# Nanobody substitutions against CheW

The target is the purine-binding chemotaxis protein CheW from Haloarculaceae.

Target sequence: MATAQDSQTQKIEFTLGGQMYCVDVRYVTEVANVRDITPIPGASAHVKGMMDLRGRTTSIIDPKIVFDIEDTGDAESILVFDPAEVDDGAVGWIVNEVTQVAEIDETEVGDALAGSNDAVRGILHRDDEFVIWVDPNGISL

Starting nanobody, numbered sequentially along the chain: QVQLQESGGGLVQPGGSLRLSCAASGSDISKYYMGWYRQPPGKQREWVATILLSGSTLYADSVKGRFAISRDNAKNTVYLQMNDLKPEDTAVYYCNAFRRNESSWGQGTQVTVSS

Here is the predicted structure of the unmutated complex.
């Protein structure tokens, strides 16, 4: 009997600046509005601060700093990650726009380019654009 | 293993409303990312809406402001309220349950928007 290989996964797509990115849906429990973020003295440059989410203090990372993306002034949202799925616990990313959920055949994802940030899992080419697949665990607090 | 059954489809005039239901069995949907997809005639299946574990909702641009996804965990059921329906909303609508890289799909329910 042939074993079916399940390569289909769901990704949440979002923008940083004008560039499209995605993460596995299983990481994201909530998309929240940006609210009062309290800076953390001495934190890394990409750690924007802390925000209270449903009674849980959540560290907010700005991945635009990690990926060297210029801020376009677009509206922002927080991708809130499942603490059980992320090594650093209660973490979220501030992103520009969450655009869609897509079904992705992972066998069609190209390898990350040499020199890419460790968070980059690969590149999905779709029509005339590409989407950079990233792993939340690749960006430490 | 979750099993899904859609209902509530039918024929409706433009500007009308329908509410689709997706009854789940075999597992507790509170642990799943639940979504609606649709397949228009002669086209590929496309994403419509997703409700995340915390209740956050995401919508395709084409349905924002007109459709609302919701979840009733006590009834193990997900809904899609469709308002201000247009002919381009004509499709077979599928319920999806997703968890730990595993998708389960319903059999679909036909929605036809025609004057």

Nothing here is measured in a lab: every structure and outcome is a computational prediction.

## S103→E

Q: Would S103→E tighten or loosen the binder's grip on the target?

A: Loosen it greatly, the prediction says. This CDR3 serine only grazes target Q10. Glutamate hydrogen-bonds to Q10 but sits near the target's own E103, and binder F98 and N101 lose packing. Charge repulsion may outweigh the new bond. The starting design remains the parent, the best design so far.

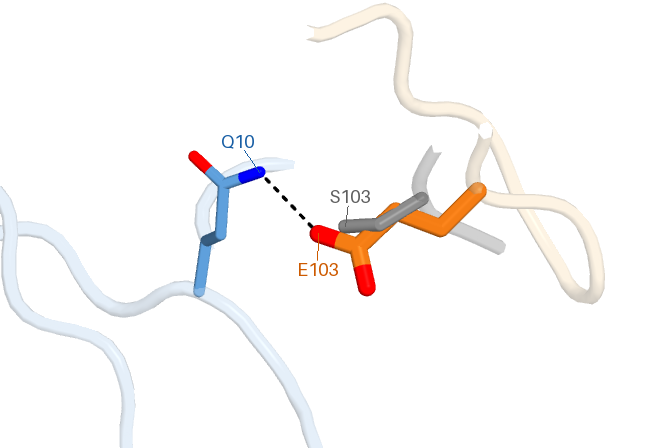
S103→E beside target Q10, with the old side chain gray, the new one orange and target residues blue. The close-ups each come from a single predicted structure, whose polar contacts are dashed; the text follows the consensus of the predictions, so the two can differ.

## S54→A, F98→R, N101→G, S103→K

Q: What is the expected binding outcome of S54→A, F98→R, N101→G and S103→K together?

A: Probably much diminished binding, with no reliable bound structure. Alanine removes the CDR2 hydroxyl that bonds to the backbone of target T29. In CDR3, the phenyl ring against target Q10 and V25 goes, and two positive charges arrive. No single substitution can be blamed.

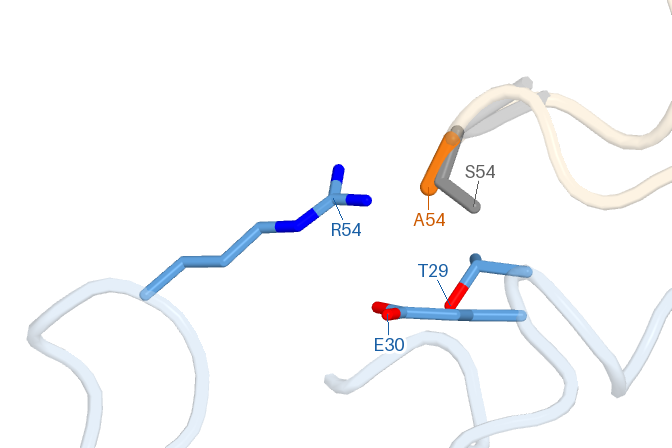
S54→A near target T29, E30 and R54.

## T50→I, L53→T, S56→A, N101→S

Q: What do T50→I, L53→T, S56→A and N101→S do to the interaction?

A: They are predicted to loosen it severely, leaving the binder's placement uncertain. In the parent, T50 and L53 of CDR2 only brush the target, S56 bonds to the backbone of target V31, and N101 rests on target T9. Losing the S56 hydroxyl is one possible cause among several.

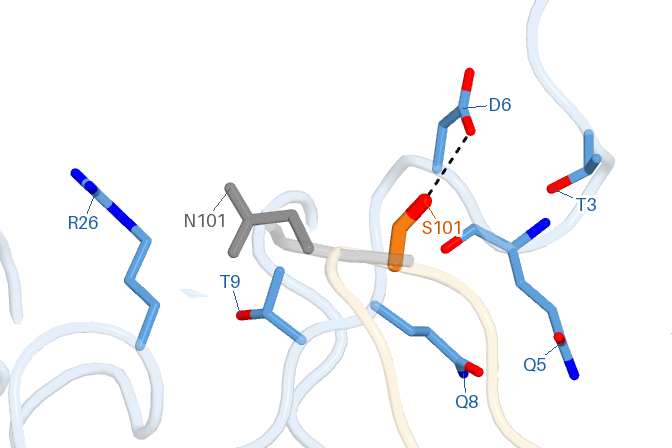
N101→S near target Q8, T9 and R26.

## F98→A

Q: Would F98→A tighten or loosen the grip?

A: Loosen it sharply, by prediction. The CDR3 ring lies against target Q10 and V25, whereas alanine scarcely reaches Q10. Binder Y33 also loses its hydrogen bond to the backbone of target V25, so the ring may support its neighbor in this parent. A new salt bridge from binder R100 to target E85 does not compensate.

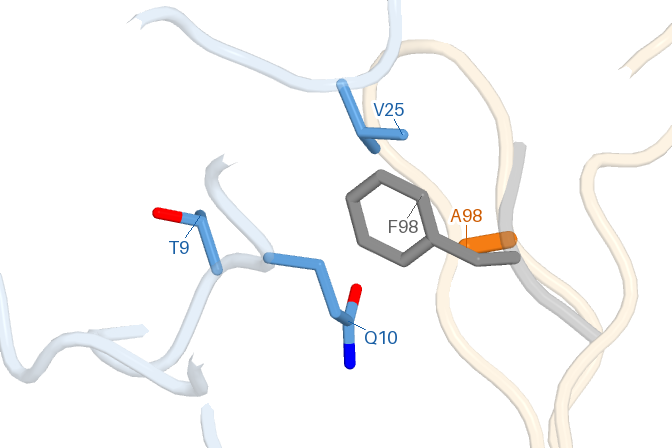
F98→A beside target T9, Q10 and V25.

## N101→L

Q: What is the expected binding outcome of N101→L?

A: Probably diminished binding. Leucine keeps asparagine's contact with target T9, and binder R100 pairs with target E85, but binder Y33 slips off target V28. This CDR3 position may prefer a polar side chain.

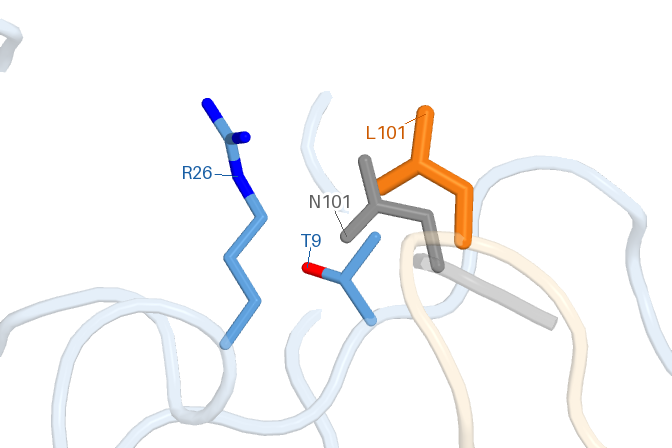
N101→L near target T9 and R26.

## L52→D

Q: What does L52→D do to the interaction?

A: It loosens the modelled interaction drastically, and no dependable complex emerges. The CDR2 leucine lies against T29 and E30 on a target strand. Aspartate likely sacrifices that nonpolar packing while bringing a negative charge close to E30.

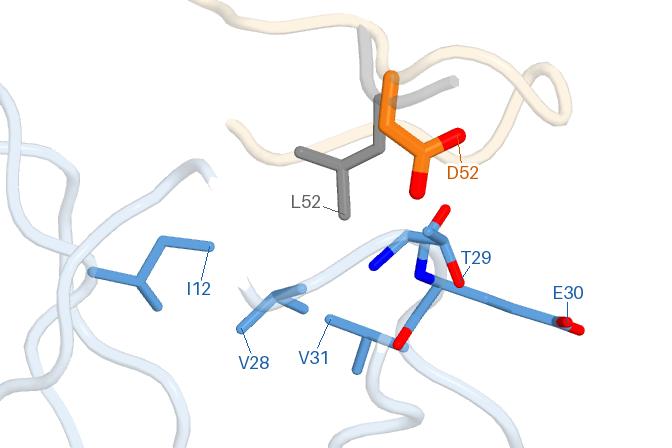
L52→D overlaid on the parent's pose, near target V28, T29, E30 and V31.

## L52→F, S54→E, F98→R, N101→Q

Q: Would L52→F, S54→E, F98→R and N101→Q tighten or loosen the grip?

A: A much looser grip is predicted. Binder F52 spreads across target I12, V28, T29 and V31, R98 keeps the old contacts with target Q10 and V25, and Q101 leaves target T9. Binder E54 loses both of serine's hydrogen bonds to target T29 and presses against the like-charged target E30. That could outweigh the broader packing, though no substitution is isolated.

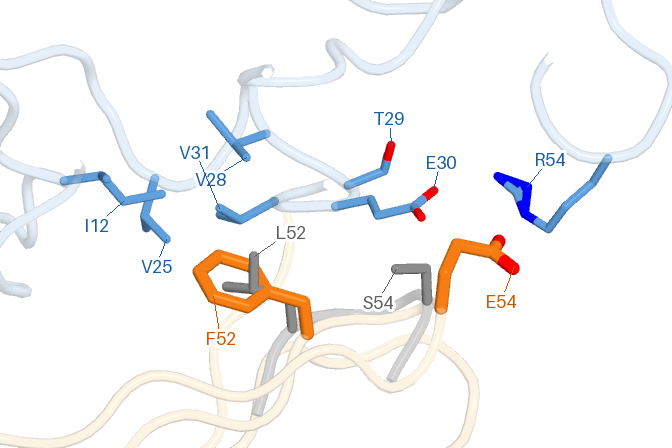
L52→F and S54→E among target I12, V28, T29, E30 and V31.

## S56→N

Q: What is the expected binding outcome of S56→N?

A: Probably far weaker binding, with no trustworthy placement. This CDR2 serine nestles against target E30 and bonds to the backbone of target V31. Asparagine can also form hydrogen bonds, but may be too large for this spacing.

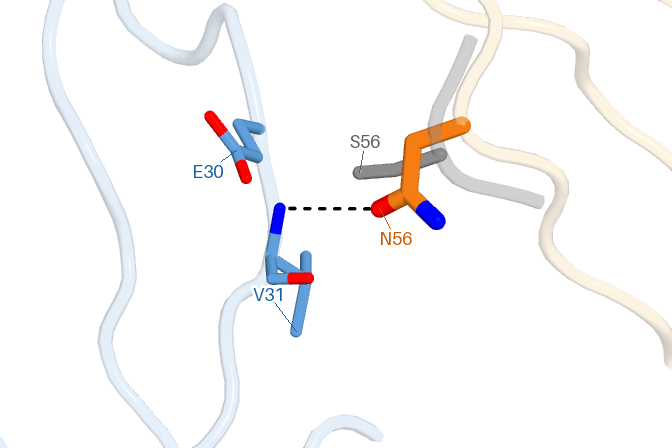
S56→N beside target E30 and V31.

## S103→G

Q: What does S103→G do to the interaction?

A: It is predicted to loosen it greatly. A faint contact with target Q10 gives way to one with target Q5, and binder R100 pairs with target E85. These contacts do not explain the drop; glycine may make CDR3 too flexible.

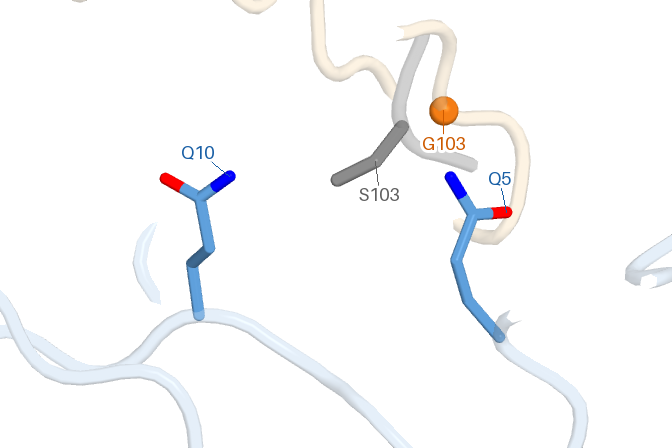
S103→G near target Q5 and Q10.

## Y33→V, L53→E, N96→H, F98→T

Q: Would Y33→V, L53→E, N96→H and F98→T tighten or loosen the grip?

A: Tighten it, by prediction, and this variant becomes the parent. In CDR3, H96 keeps asparagine's hydrogen bond to target Q10 and adds packing there, while R100 forms a salt bridge with target E85.

Much is given up. In CDR1, Y33 bonded to the backbone of target V25, R26 and V28, whereas valine only rests on V25. Binder T98 hardly reaches that residue, binder Y37 loses its bond to target Q10, and binder E53 sits near the like-charged target D82. Shrinking both aromatics may let the loops settle differently, but the credit belongs to all four substitutions together.

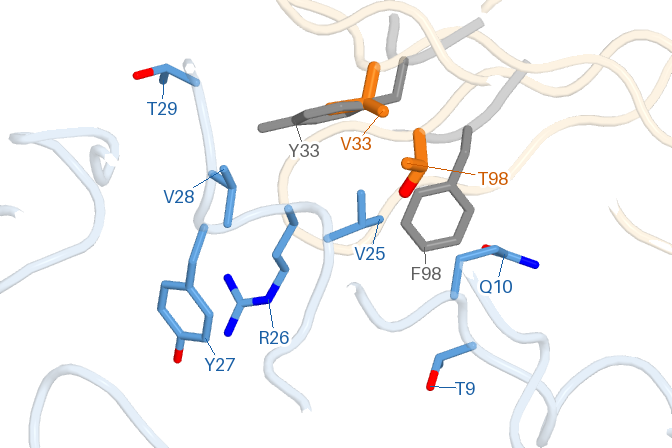
Y33→V and F98→T near target Q10, V25, R26 and V28.

## N101→E

Q: What is the expected binding outcome of N101→E?

A: Probably improved binding, so E101 is carried into the new parent. The asparagine no longer has a steady partner, while glutamate forms a salt bridge with R26 on a target helix. Binder R100 adds a backbone hydrogen bond to R26 and binder Y37 settles against target Q10, although binder V33 leaves target V25. Charge pairing plausibly anchors CDR3 in a way leucine could not.

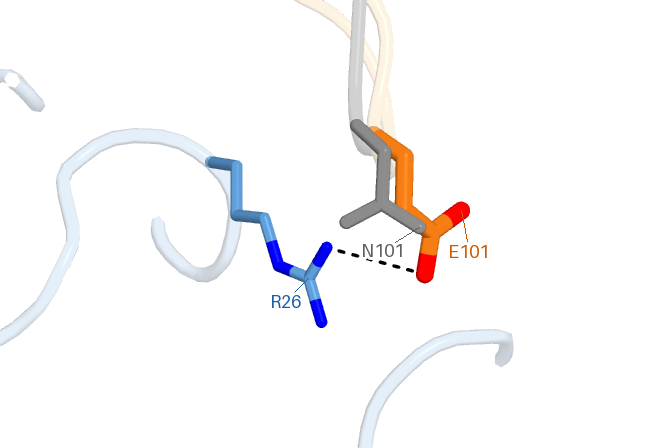
N101→E beside target R26.

## L52→K, S54→R, L58→I, R100→N

Q: What do L52→K, S54→R, L58→I and R100→N do to the interaction?

A: They loosen it severely in the prediction, which finds no convincing complex. Long, charged side chains replace the binder residues fitted against target T29 and E30, the leucine on target V98 changes shape, and the arginine paired with target E85 disappears. Any of these could contribute.

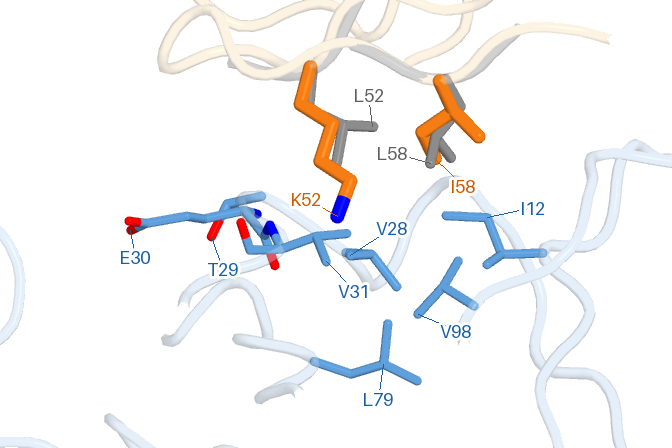
L52→K and L58→I overlaid on the parent's pose, near target T29, E30 and V98.

## T50→W, E53→N, S56→Y, E101→K

Q: Would T50→W, E53→N, S56→Y and E101→K tighten or loosen the grip?

A: A far looser grip is expected, with the binder's position unresolved. Large rings replace small CDR2 residues near target V101, E30 and V31. Binder E53, which rests on target T29, loses its charge, and lysine reverses the charge facing target R26. Crowding and repulsion are both plausible.

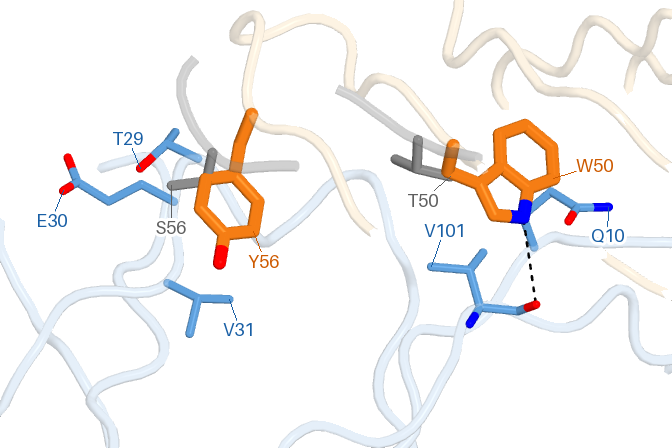
S56→Y and T50→W near target E30, V31 and V101.

## T98→D

Q: What is the expected binding outcome of T98→D?

A: Probably much diminished binding. Threonine only skims target V25 and R26, whereas aspartate presses against V25, as binder V33 now does too. Despite the added contact, a carboxylate beside a nonpolar valine may pay heavily for shedding water.

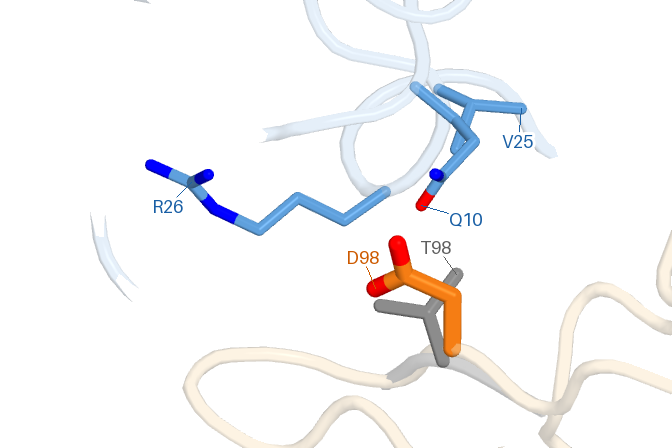
T98→D near target Q10, V25 and R26.

## S54→T

Q: What does S54→T do to the interaction?

A: It loosens the predicted interaction. Threonine keeps both hydrogen bonds to target T29 and gains packing on T29 and target R54, plus a backbone hydrogen bond to the latter. However, it loses serine's contact with target E30. The extra methyl group may disturb a close fit.

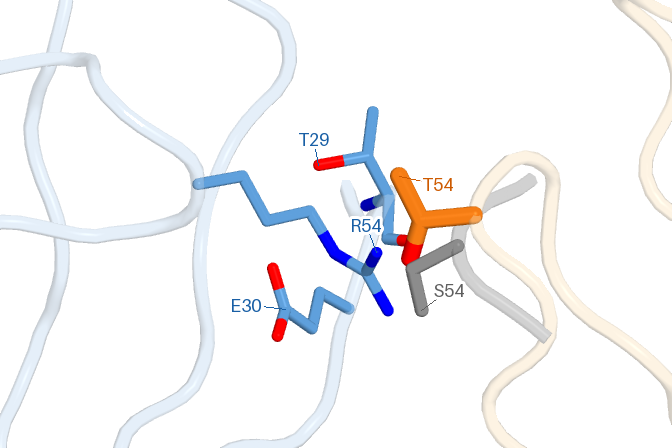
S54→T beside target T29, E30 and R54.

## L52→G

Q: Would L52→G tighten or loosen the grip?

A: Loosen it drastically, by prediction, with no reliable bound arrangement. Glycine removes the side chain lying on target T29 and E30. It adds no charge, so this result and L52→D together suggest that leucine's nonpolar bulk itself matters.

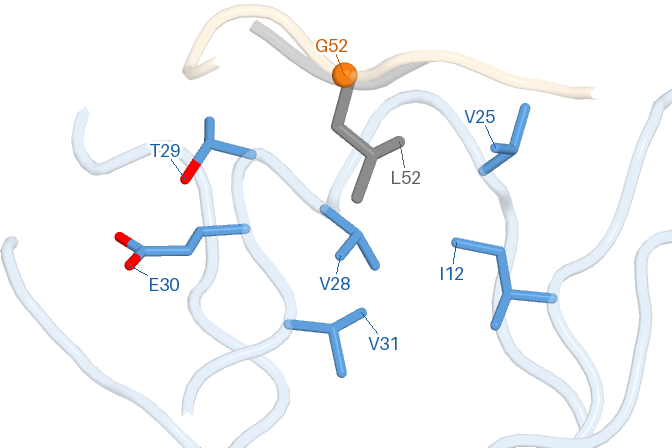
L52→G overlaid on the parent's pose, near target V28, T29, E30 and V31.

## S54→G, L58→F, H96→N, R100→L

Q: What is the expected binding outcome of S54→G, L58→F, H96→N and R100→L?

A: Probably far weaker binding, and no credible complex is found. The variant removes the hydroxyl bonded to target T29, enlarges the side chain on target V98, and gives up the ring on target Q10 and the charge paired with target E85. Their separate effects are unknown.

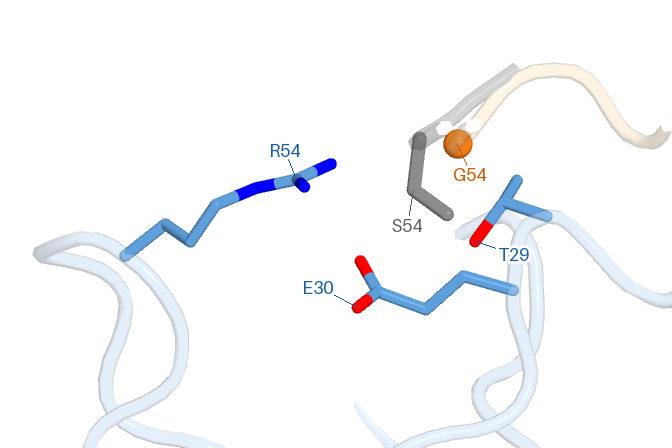
S54→G near target T29, E30 and R54.

## S103→T

Q: What does S103→T do to the interaction?

A: It is predicted to loosen it. Serine's light touch on target Q10 disappears, while binder V33 regains target V25. Contacts explain little here. Since glutamate and glycine also fare poorly, serine may help shape CDR3.

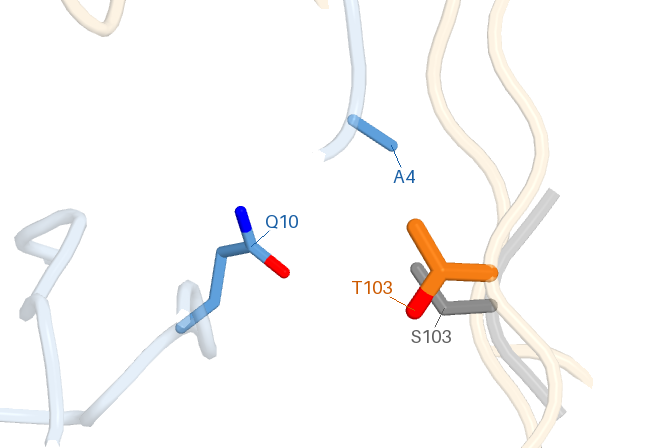
S103→T near target A4 and Q10.

## What CheW wants from a binder

The best design carries Y33→V, L53→E, N96→H, F98→T and N101→E. Its modelled interface is confident, and it is predicted to bind far better than the starting design.

Final sequence: QVQLQESGGGLVQPGGSLRLSCAASGSDISKYVMGWYRQPPGKQREWVATILESGSTLYADSVKGRFAISRDNAKNTVYLQMNDLKPEDTAVYYCHATRREESSWGQGTQVTVSS

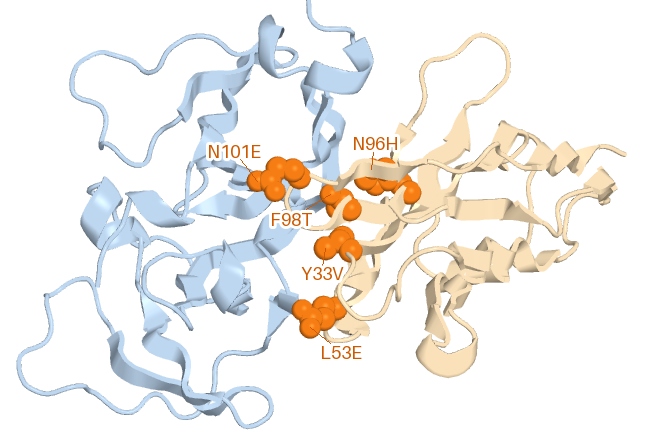
The final complex, with the target pale blue, the binder pale orange and side chains that differ from the start shown as orange spheres.

Along the target strand from T29 to V31, the predictions favor a close CDR2 fit: nonpolar leucine at binder position 52, and small serines at 54 and 56 that bond to the target backbone. Even modest enlargement of either serine lowers predicted binding.

In CDR3, they favor an acidic residue at 101 facing target R26, the only single substitution that improves the prediction. Binder H96 engages target Q10, and binder R100 pairs with target E85, although that bridge also appears in poorer variants. Serine is preferred at 103 despite making little contact. The smaller residues at 33 and 98 are supported only in combination with E53 and H96.

Binder L58 rests on target V98. In the framework, W47 covers target Q100 and V101, while Y37, R45 and W105 gather around target E103, with R45 forming a salt bridge. None of these is tested alone.

The predictions argue against acidic side chains at binder positions 52, 98 and 103, glycine at 52 or 103, leucine at 101, and trimming F98 to alanine on its own. They also show that added contacts need not help when a side chain's size or charge suits its surroundings poorly.